Editing a nanobody against a helix-turn-helix protein

A lysine at the end of a helix, just where the chain turns into a loop, marks this site on a helix-turn-helix protein from Betaproteobacteria. The binder is a 123-residue nanobody. All structures and outcomes here are computed by comparing predicted interfaces, and none is measured.

Target sequence: MTPLRIARKQKNLTQKALAQVVGVSQAHISMVESGSERASAQLAEKLVEVIGRKLITEEQVLYPERYQND

Starting nanobody: QVQLVESGGGLAQAGGSLRLSCAASGRLSSSYFVAWFRQPPGKEREFVAAGSLSGGSTYYADSVKGRFTISRDNAKNTVYLQMNSLKPEDTAVYYCAAWDVDGSRRYPSKTYWGQGTQVTVSS

Computed backbone of the complex, before any changes:
């Protein structure tokens, strides 16, 4: 799992709810979580603010491939 | 543990206003995020509004922007949703939720949910 998916699940937030809060489509959140698409810096800031800096950093949202282990 | 209780729901006419309250047991620190969701009859729960208790960012669903305002009273440990220009489409059970954004992987916070309050808007 990517860091974003893990952090979202720890908050018990669905992809739909998170997407609605940060103002993007659910499909976009799904692709960012899977690593199929890269989040913008602005989206990463919003995701970190909503989820919390102790669970997820902007680097972890932007570059999930750097966090290849569990 | 945090318990959330919604109140202030009821019957309104289209164009009217209601203010919902979400009262928390115990004090919510400024590191909490609070959100309102709603579940219209026969539909899935959908996001309405959210805000940081530190007074930072607020977020609104497009369908309520300009009509609804989230606010708080820290002395009363209460978050409000002011709903103006109500439409029949706003009819739903409204839920508040809260989570601590200061949680860590070792000590993760969880999301707390209220029982909901019914809002009915007649045409």
């Amino acid at each position: 799992m990517t860091p974003l998916r893990i952090a979202r699940k720890q908050k018990n937030l669905t992809q739909k709810a998170l997407a609605q809060v940060v103002g993007v489509s659910q499909a976009h959140i799904s692709m960012v979580e899977s690593g199929s698409e890269r989040a913008s810096a602005q989206l990463a800031e919003k995701l970190v603010e909503v989820i919390g800096r102790k669970l997820i950093t902007e680097e972890q949202v932007l570059y999930p491939e750097r966090y290849q282990n569990d | 543990q945090v318990q959330l209780v919604e109140s202030g729901g009821g019957l309104a006419q289209a164009g009217g206003s209601l203010r919902l309250s979400c009262a928390a047991s115990g004090r919510l620190s400024s590191s909490y995020f609070v959100a309102w969701f709603r579940q219209p009859p026969g539909k899935e729960r959908e996001f309405v509004a959210a805000g940081s208790l530190s007074g930072g960012s607020t977020y609104y669903a497009d369908s309520v922007k300009g009509r609804f305002t989230i606010s708080r009273d820290n002395a009363k440990n209460t978050v409000y949703l002011q709903m103006n220009s109500l439409k029949p489409e706003d009819t739903a059970v409204y839920y508040c939720a809260a989570w601590d954004v200061d949680g860590s992987r070792r000590y993760p916070s969880k999301t707390y949910w209220g029982q909901g309050t019914q809002v009915t808007v007649s045409s």

Numbering runs sequentially along each chain, not by an antibody scheme. At the start, the nanobody's CDR3 loop spans that lysine, Lys11, and the target's Val50, Ile51 and Lys54. CDR2 meets target Glu49, while the framework rests on the helix bearing Lys16 to Val21. Edits are always in the nanobody, and each round is compared with the baseline, the best design so far.

Round 1 introduces D102A/S104T in CDR3, where both old residues pack against target Lys54 and Asp102 forms a salt bridge to it. Predicted binding is essentially unchanged. Thr104 keeps the packing while Ala102 only grazes the target, suggesting that the salt bridge is dispensable here.

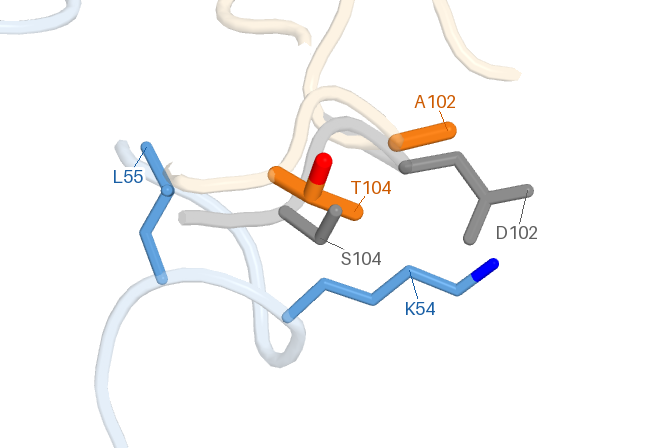
D102A/S104T beside target Lys54 and Leu55, with old side chains in gray, new ones in orange and target residues in blue. Dashes in these pictures mark polar contacts in a single prediction; a bond that most other predictions lack is treated as absent in the text.

Round 2 makes D100R/S104I, replacing an aspartate whose backbone hydrogen-bonds to target Lys11 and the serine against Lys54. The pair has no clear effect on predicted binding. The nanobody docks differently, however, with Arg100 brushing target Gly23 and Ile104 brushing Ser25, so the result says little about the original contacts.

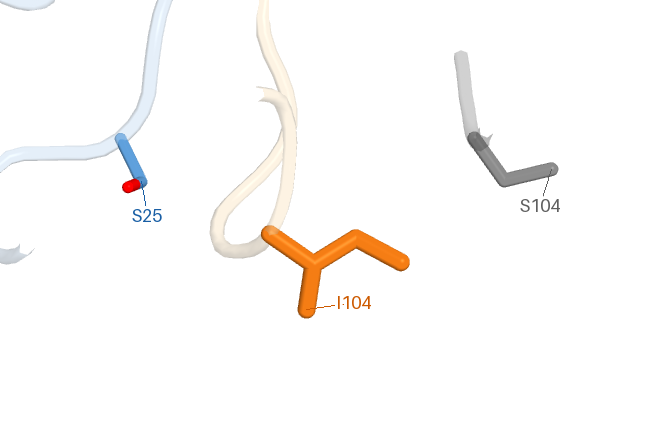
S104I near target Ser25, with the old binder laid onto the new pose.

In round 3, V101T alters a CDR3 valine that packs against target Ile51. Binding is predicted to hold steady. Threonine keeps that contact, probably because it shares valine's size and branched shape.

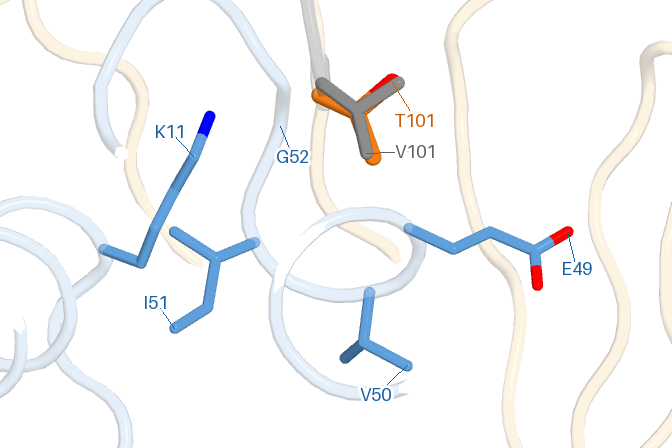
V101T among target Lys11, Glu49, Val50, Ile51 and Gly52.

Round 4 changes the same valine beside target Ile51 with V101M. This edit is predicted to diminish binding. No reliable docking emerges, and the longer methionine may not fit a space that accepts valine and threonine.

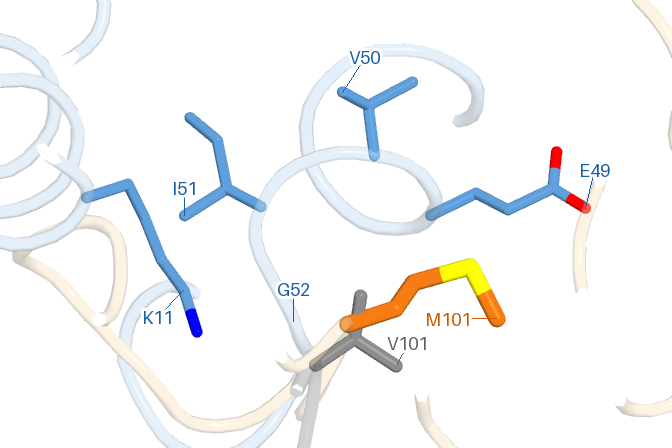
V101M laid onto the earlier pose, near target Lys11 and Glu49 to Gly52.

Round 5 combines D102R/S109T, affecting the salt bridge to target Lys54 and a serine that hydrogen-bonds to Lys11. Together they are predicted to diminish binding. The pose becomes uncertain. Arginine could repel Lys54, but the added methyl at position 109 may also contribute.

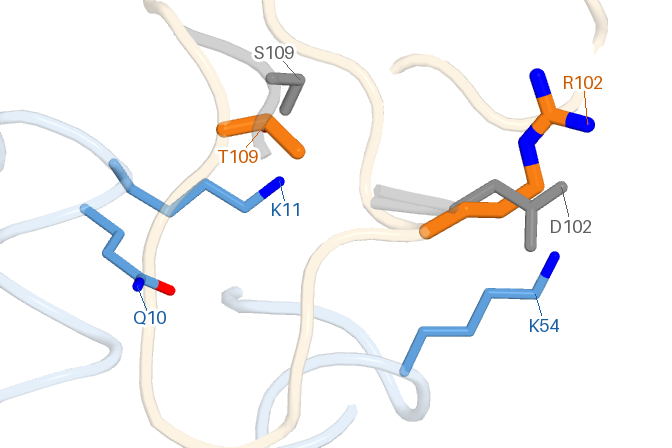
D102R/S109T laid onto the earlier pose, near target Gln10, Lys11 and Lys54.

Round 6 tests S104T alone, at the serine lying against target Lys54. Predicted binding stays level. Thr104 retains the packing and the neighbouring Asp102 loses its salt bridge, again implying that this charge pair adds little.

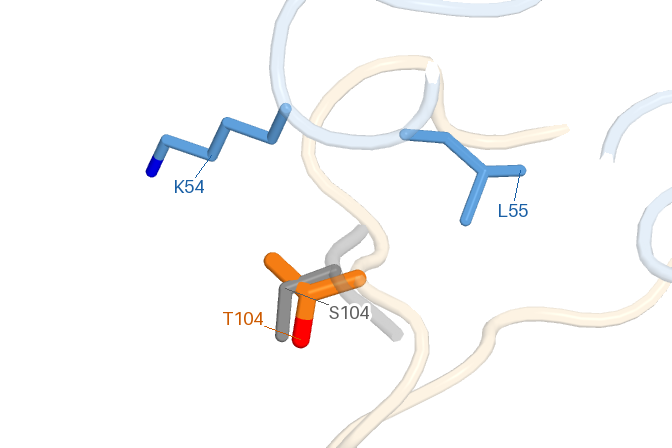
S104T beside target Lys54 and Leu55.

Round 7 brings V101T/G103D/S104T/T111V to CDR3. Val101 and Ser104 pack against target Ile51 and Lys54, Gly103 skims Lys11, Lys54 and Leu55, and Thr111 hydrogen-bonds to the Lys11 backbone. The set is predicted to boost binding greatly and becomes the baseline. Thr101 now also reaches target Gly52, Thr104 reaches Leu55, and Val111 packs on Asn12. The backbone of Asp103 bonds to target Lys11, and those of Thr104 and Ser109 bond to Gln10, although Trp99 and Ser109 each give up an interaction with Lys11. Since V101T and S104T are neutral singly, the gain probably involves G103D, T111V or the combination.

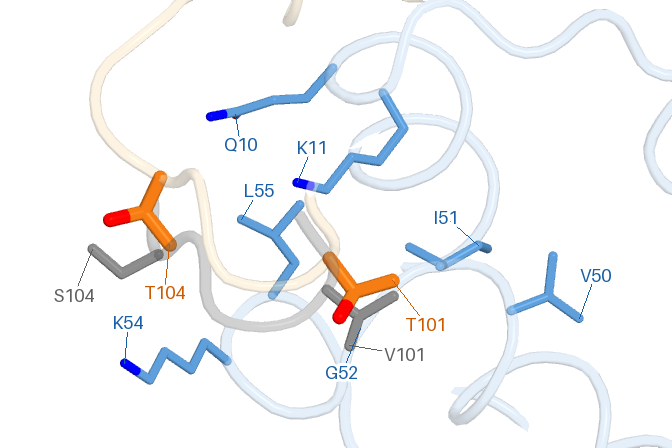
V101T and S104T with target Gln10, Lys11, Val50 to Gly52, Lys54 and Leu55.

Round 8 applies S57D/D102N. Ser57 in CDR2 hydrogen-bonds to target Glu49 through both backbone and side chain, and Asp102 pairs with Lys54. The edits are predicted to diminish binding sharply. Asp57 keeps the backbone bond but puts a negative charge beside Glu49, while Asn102 only packs on Lys54. Repulsion is the likelier cause, given that earlier variants tolerate losing the salt bridge.

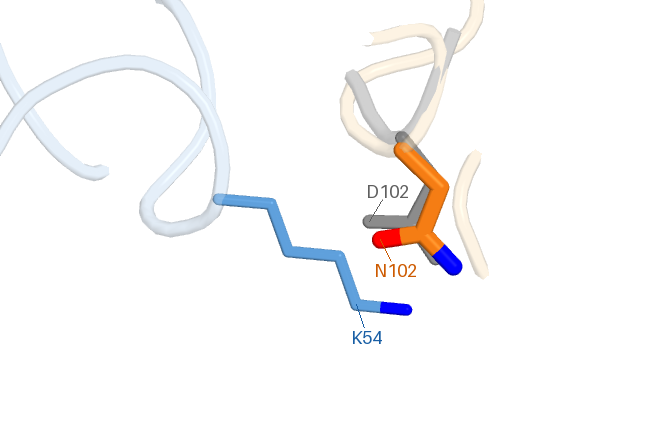
D102N beside target Lys54.

In round 9, R106P replaces a CDR3 arginine that only grazes target Gln10. The prediction shows no real change in binding. Proline is just as peripheral, and Val111 loses its packing on target Asn12 at no evident cost.

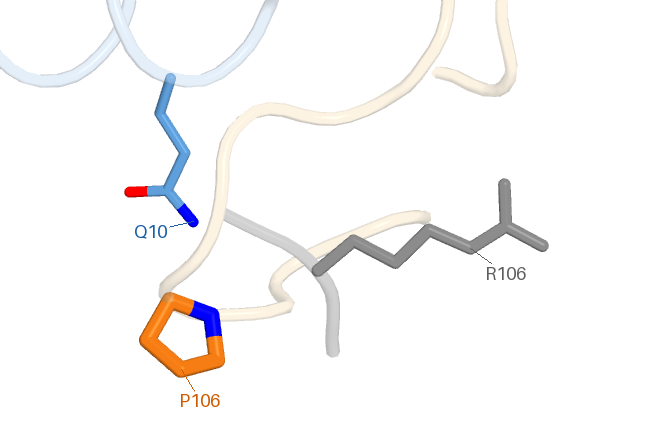
R106P near target Gln10, with the old binder laid onto the new pose.

Round 10 makes S57R/D102E, revisiting the partners of target Glu49 and Lys54. This pair is predicted to diminish binding. Yet Arg57 forms salt bridges with target Glu45 and Glu49 and packs on Lys46, and Glu102 preserves the bridge to Lys54. These contacts do not explain the loss, though the serine's close hydrogen bonding may be hard to replace.

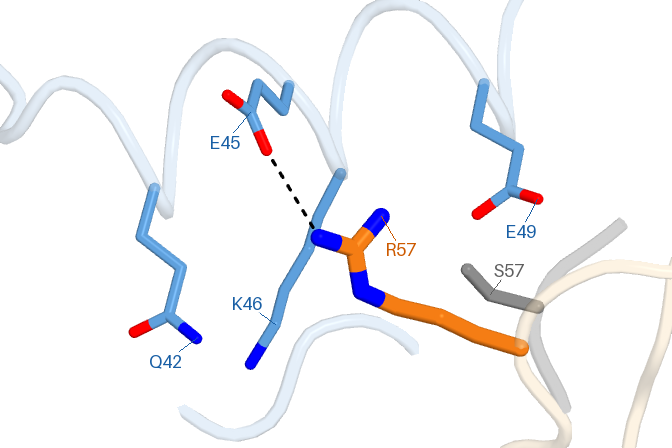
S57R among target Gln42, Glu45, Lys46 and Glu49.

Round 11 introduces D100N/Y107T in CDR3, where the Asp100 backbone bonds to target Lys11 and Tyr107 lightly touches Gln10. Predicted binding is about the same. Asn100 keeps its bond and the Thr107 backbone gains one to Gln10. Asp103 trades its backbone bond to Lys11 for a salt bridge, and Ser109 loses its backbone pairing with Gln10, so gains and losses may cancel.

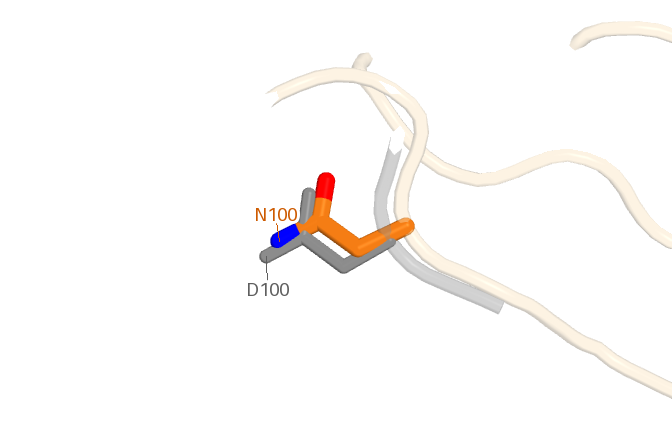
D100N, with no target residue close enough to be drawn.

Round 12 applies D100Y/T101D, at the backbone link to target Lys11 and the threonine against Ile51 and Gly52. Binding is predicted to diminish steeply. The complex has no dependable pose. A charge against nonpolar Ile51 is a plausible cause, but the bulky tyrosine cannot be excluded.

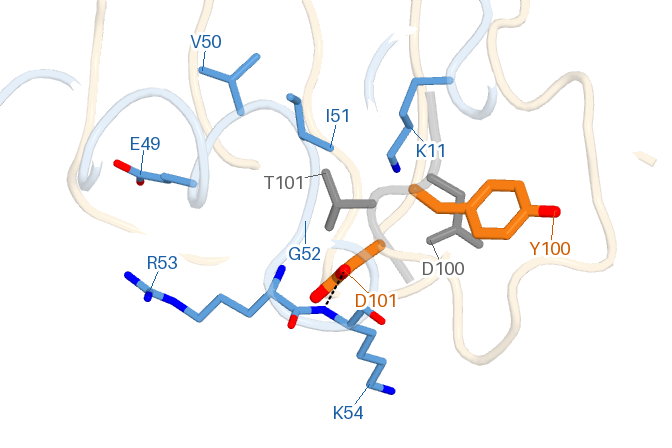
D100Y/T101D near target Lys11 and Glu49 to Lys54.

Round 13 pairs G56N/Y107I, at residues that only skim target Glu49 and Gln10, respectively. The combination is predicted to diminish binding. The Ile107 backbone bonds to Gln10, but Asn56 makes no consistent contact and Ser57 loses its backbone bond to Glu49. CDR2 may need glycine's flexibility to position that serine, although neither edit is tested alone.

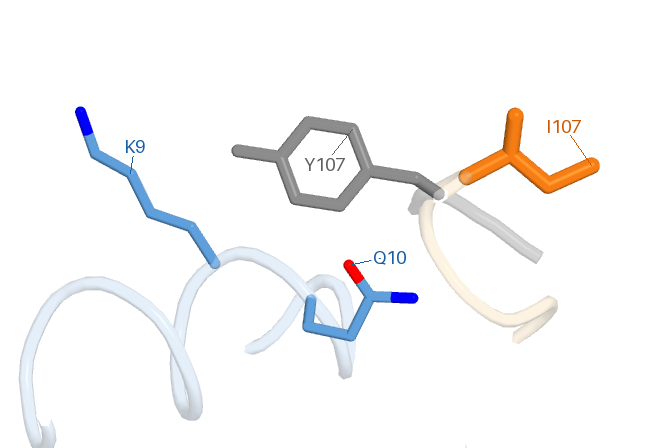
Y107I near target Lys9 and Gln10.

Round 14 makes R106P/S109N. Arg106 grazes target Gln10, while Ser109 bonds to the Gln10 backbone and packs against Lys11. The pair is predicted to boost binding and becomes the baseline. Pro106 remains peripheral, whereas Asn109 keeps the backbone pairing and the packing and adds hydrogen bonds to target Lys11 and Asn12. Tyr59 in CDR2 also gains packing on target Glu49. Because R106P alone is neutral, the asparagine probably supplies the gain, perhaps with help from the proline.

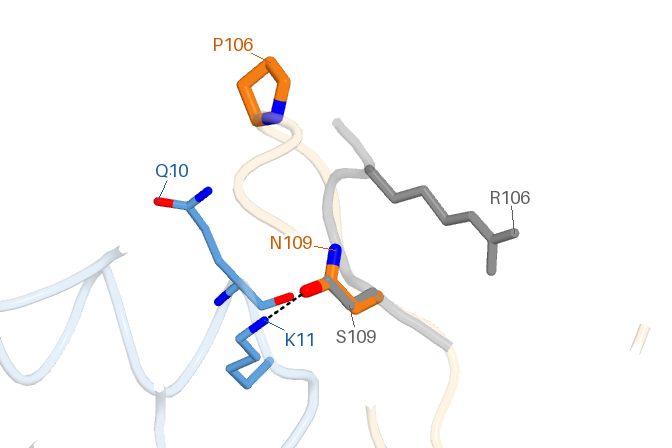
R106P/S109N beside target Gln10 and Lys11.

In round 15, T104Y/P108H replaces the threonine against target Lys54 and a CDR3 proline that brushes Lys9 and Gln10. These edits are predicted to diminish binding substantially. Tyr104 packs on Lys54 and Leu55, but His108 finds no stable partner. Contacts also disappear from nanobody Tyr59 to target Glu49, Trp99 to Val50 and Arg105 to Gln10. Added bulk or the loss of proline's rigidity may shift the loop.

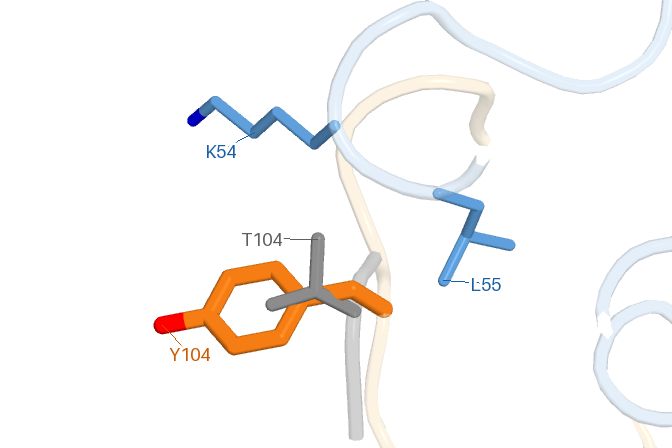
T104Y beside target Lys54 and Leu55.

Round 16 introduces S57Y/W99F. Ser57 bonds to target Glu49, and Trp99 in CDR3 packs on Leu13 and Val50 and hydrogen-bonds to the Val50 backbone. A large drop in binding is predicted. No convincing pose remains. Phenylalanine lacks tryptophan's ring NH donor and tyrosine is far larger than serine, so either edit could be responsible.

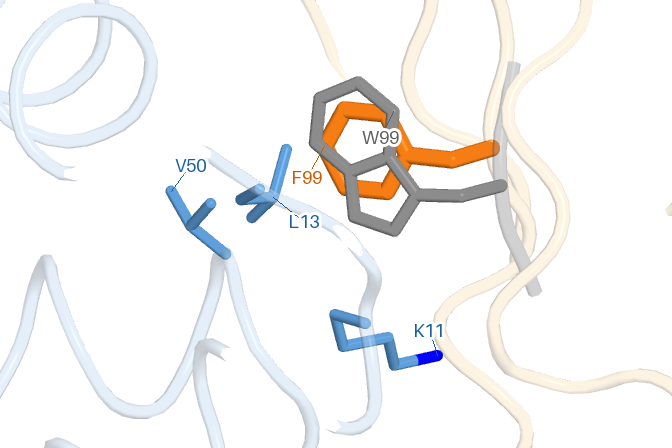
W99F near target Lys11, Leu13 and Val50.

Round 17 tests K110P, at a CDR3 lysine with no consistent target contact. It is predicted to boost binding and becomes the baseline. Proline makes no steady contact either, and packing is lost between Trp99 and target Val50 and between Asn109 and Lys11. The contacts do not account for the gain, which may come from a stiffer loop or from removing a positive charge near a lysine-rich surface.

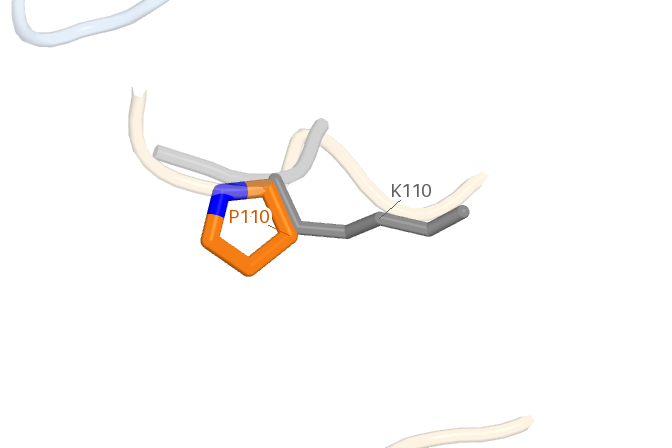
K110P, with no target residue close enough to be drawn.

This design is the best overall, carrying V101T/G103D/S104T/R106P/S109N/K110P/T111V. Its interface is modelled with confidence, and it is predicted to bind far better than the start.

Final nanobody: QVQLVESGGGLAQAGGSLRLSCAASGRLSSSYFVAWFRQPPGKEREFVAAGSLSGGSTYYADSVKGRFTISRDNAKNTVYLQMNSLKPEDTAVYYCAAWDTDDTRPYPNPVYWGQGTQVTVSS

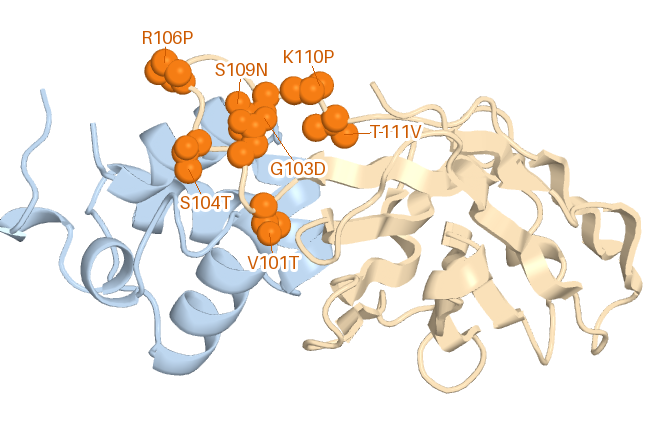
The final complex, with the target in pale blue, the binder in pale orange and side chains that differ from the start as orange spheres.

For this target, the predictions favor a CDR3 that follows Gln10, Lys11 and Asn12 with backbone hydrogen bonds, supported by asparagine at nanobody position 109 and proline at 110. They favor a compact, uncharged residue at 101 against target Ile51, and threonine at 104 against Lys54 and Leu55, acquired together with Asp103 and Val111. They also favor keeping nanobody Trp99 at target Leu13 and the Val50 backbone, and the small Gly56 and Ser57 beside Glu49. Nanobody Phe33, Phe37, Phe47 and Tyr59 supply aromatic packing on the target helices and Glu44 pairs with Lys16, though none of these is varied.

The predictions disfavor methionine at 101. With less certainty, because the edits come in pairs, they disfavor aspartate at 101, charged or bulky residues at 57, arginine at 102 facing target Lys54, and tyrosine at 104 together with histidine at 108. Extra salt bridges alone are no guide to better predicted binding at this site.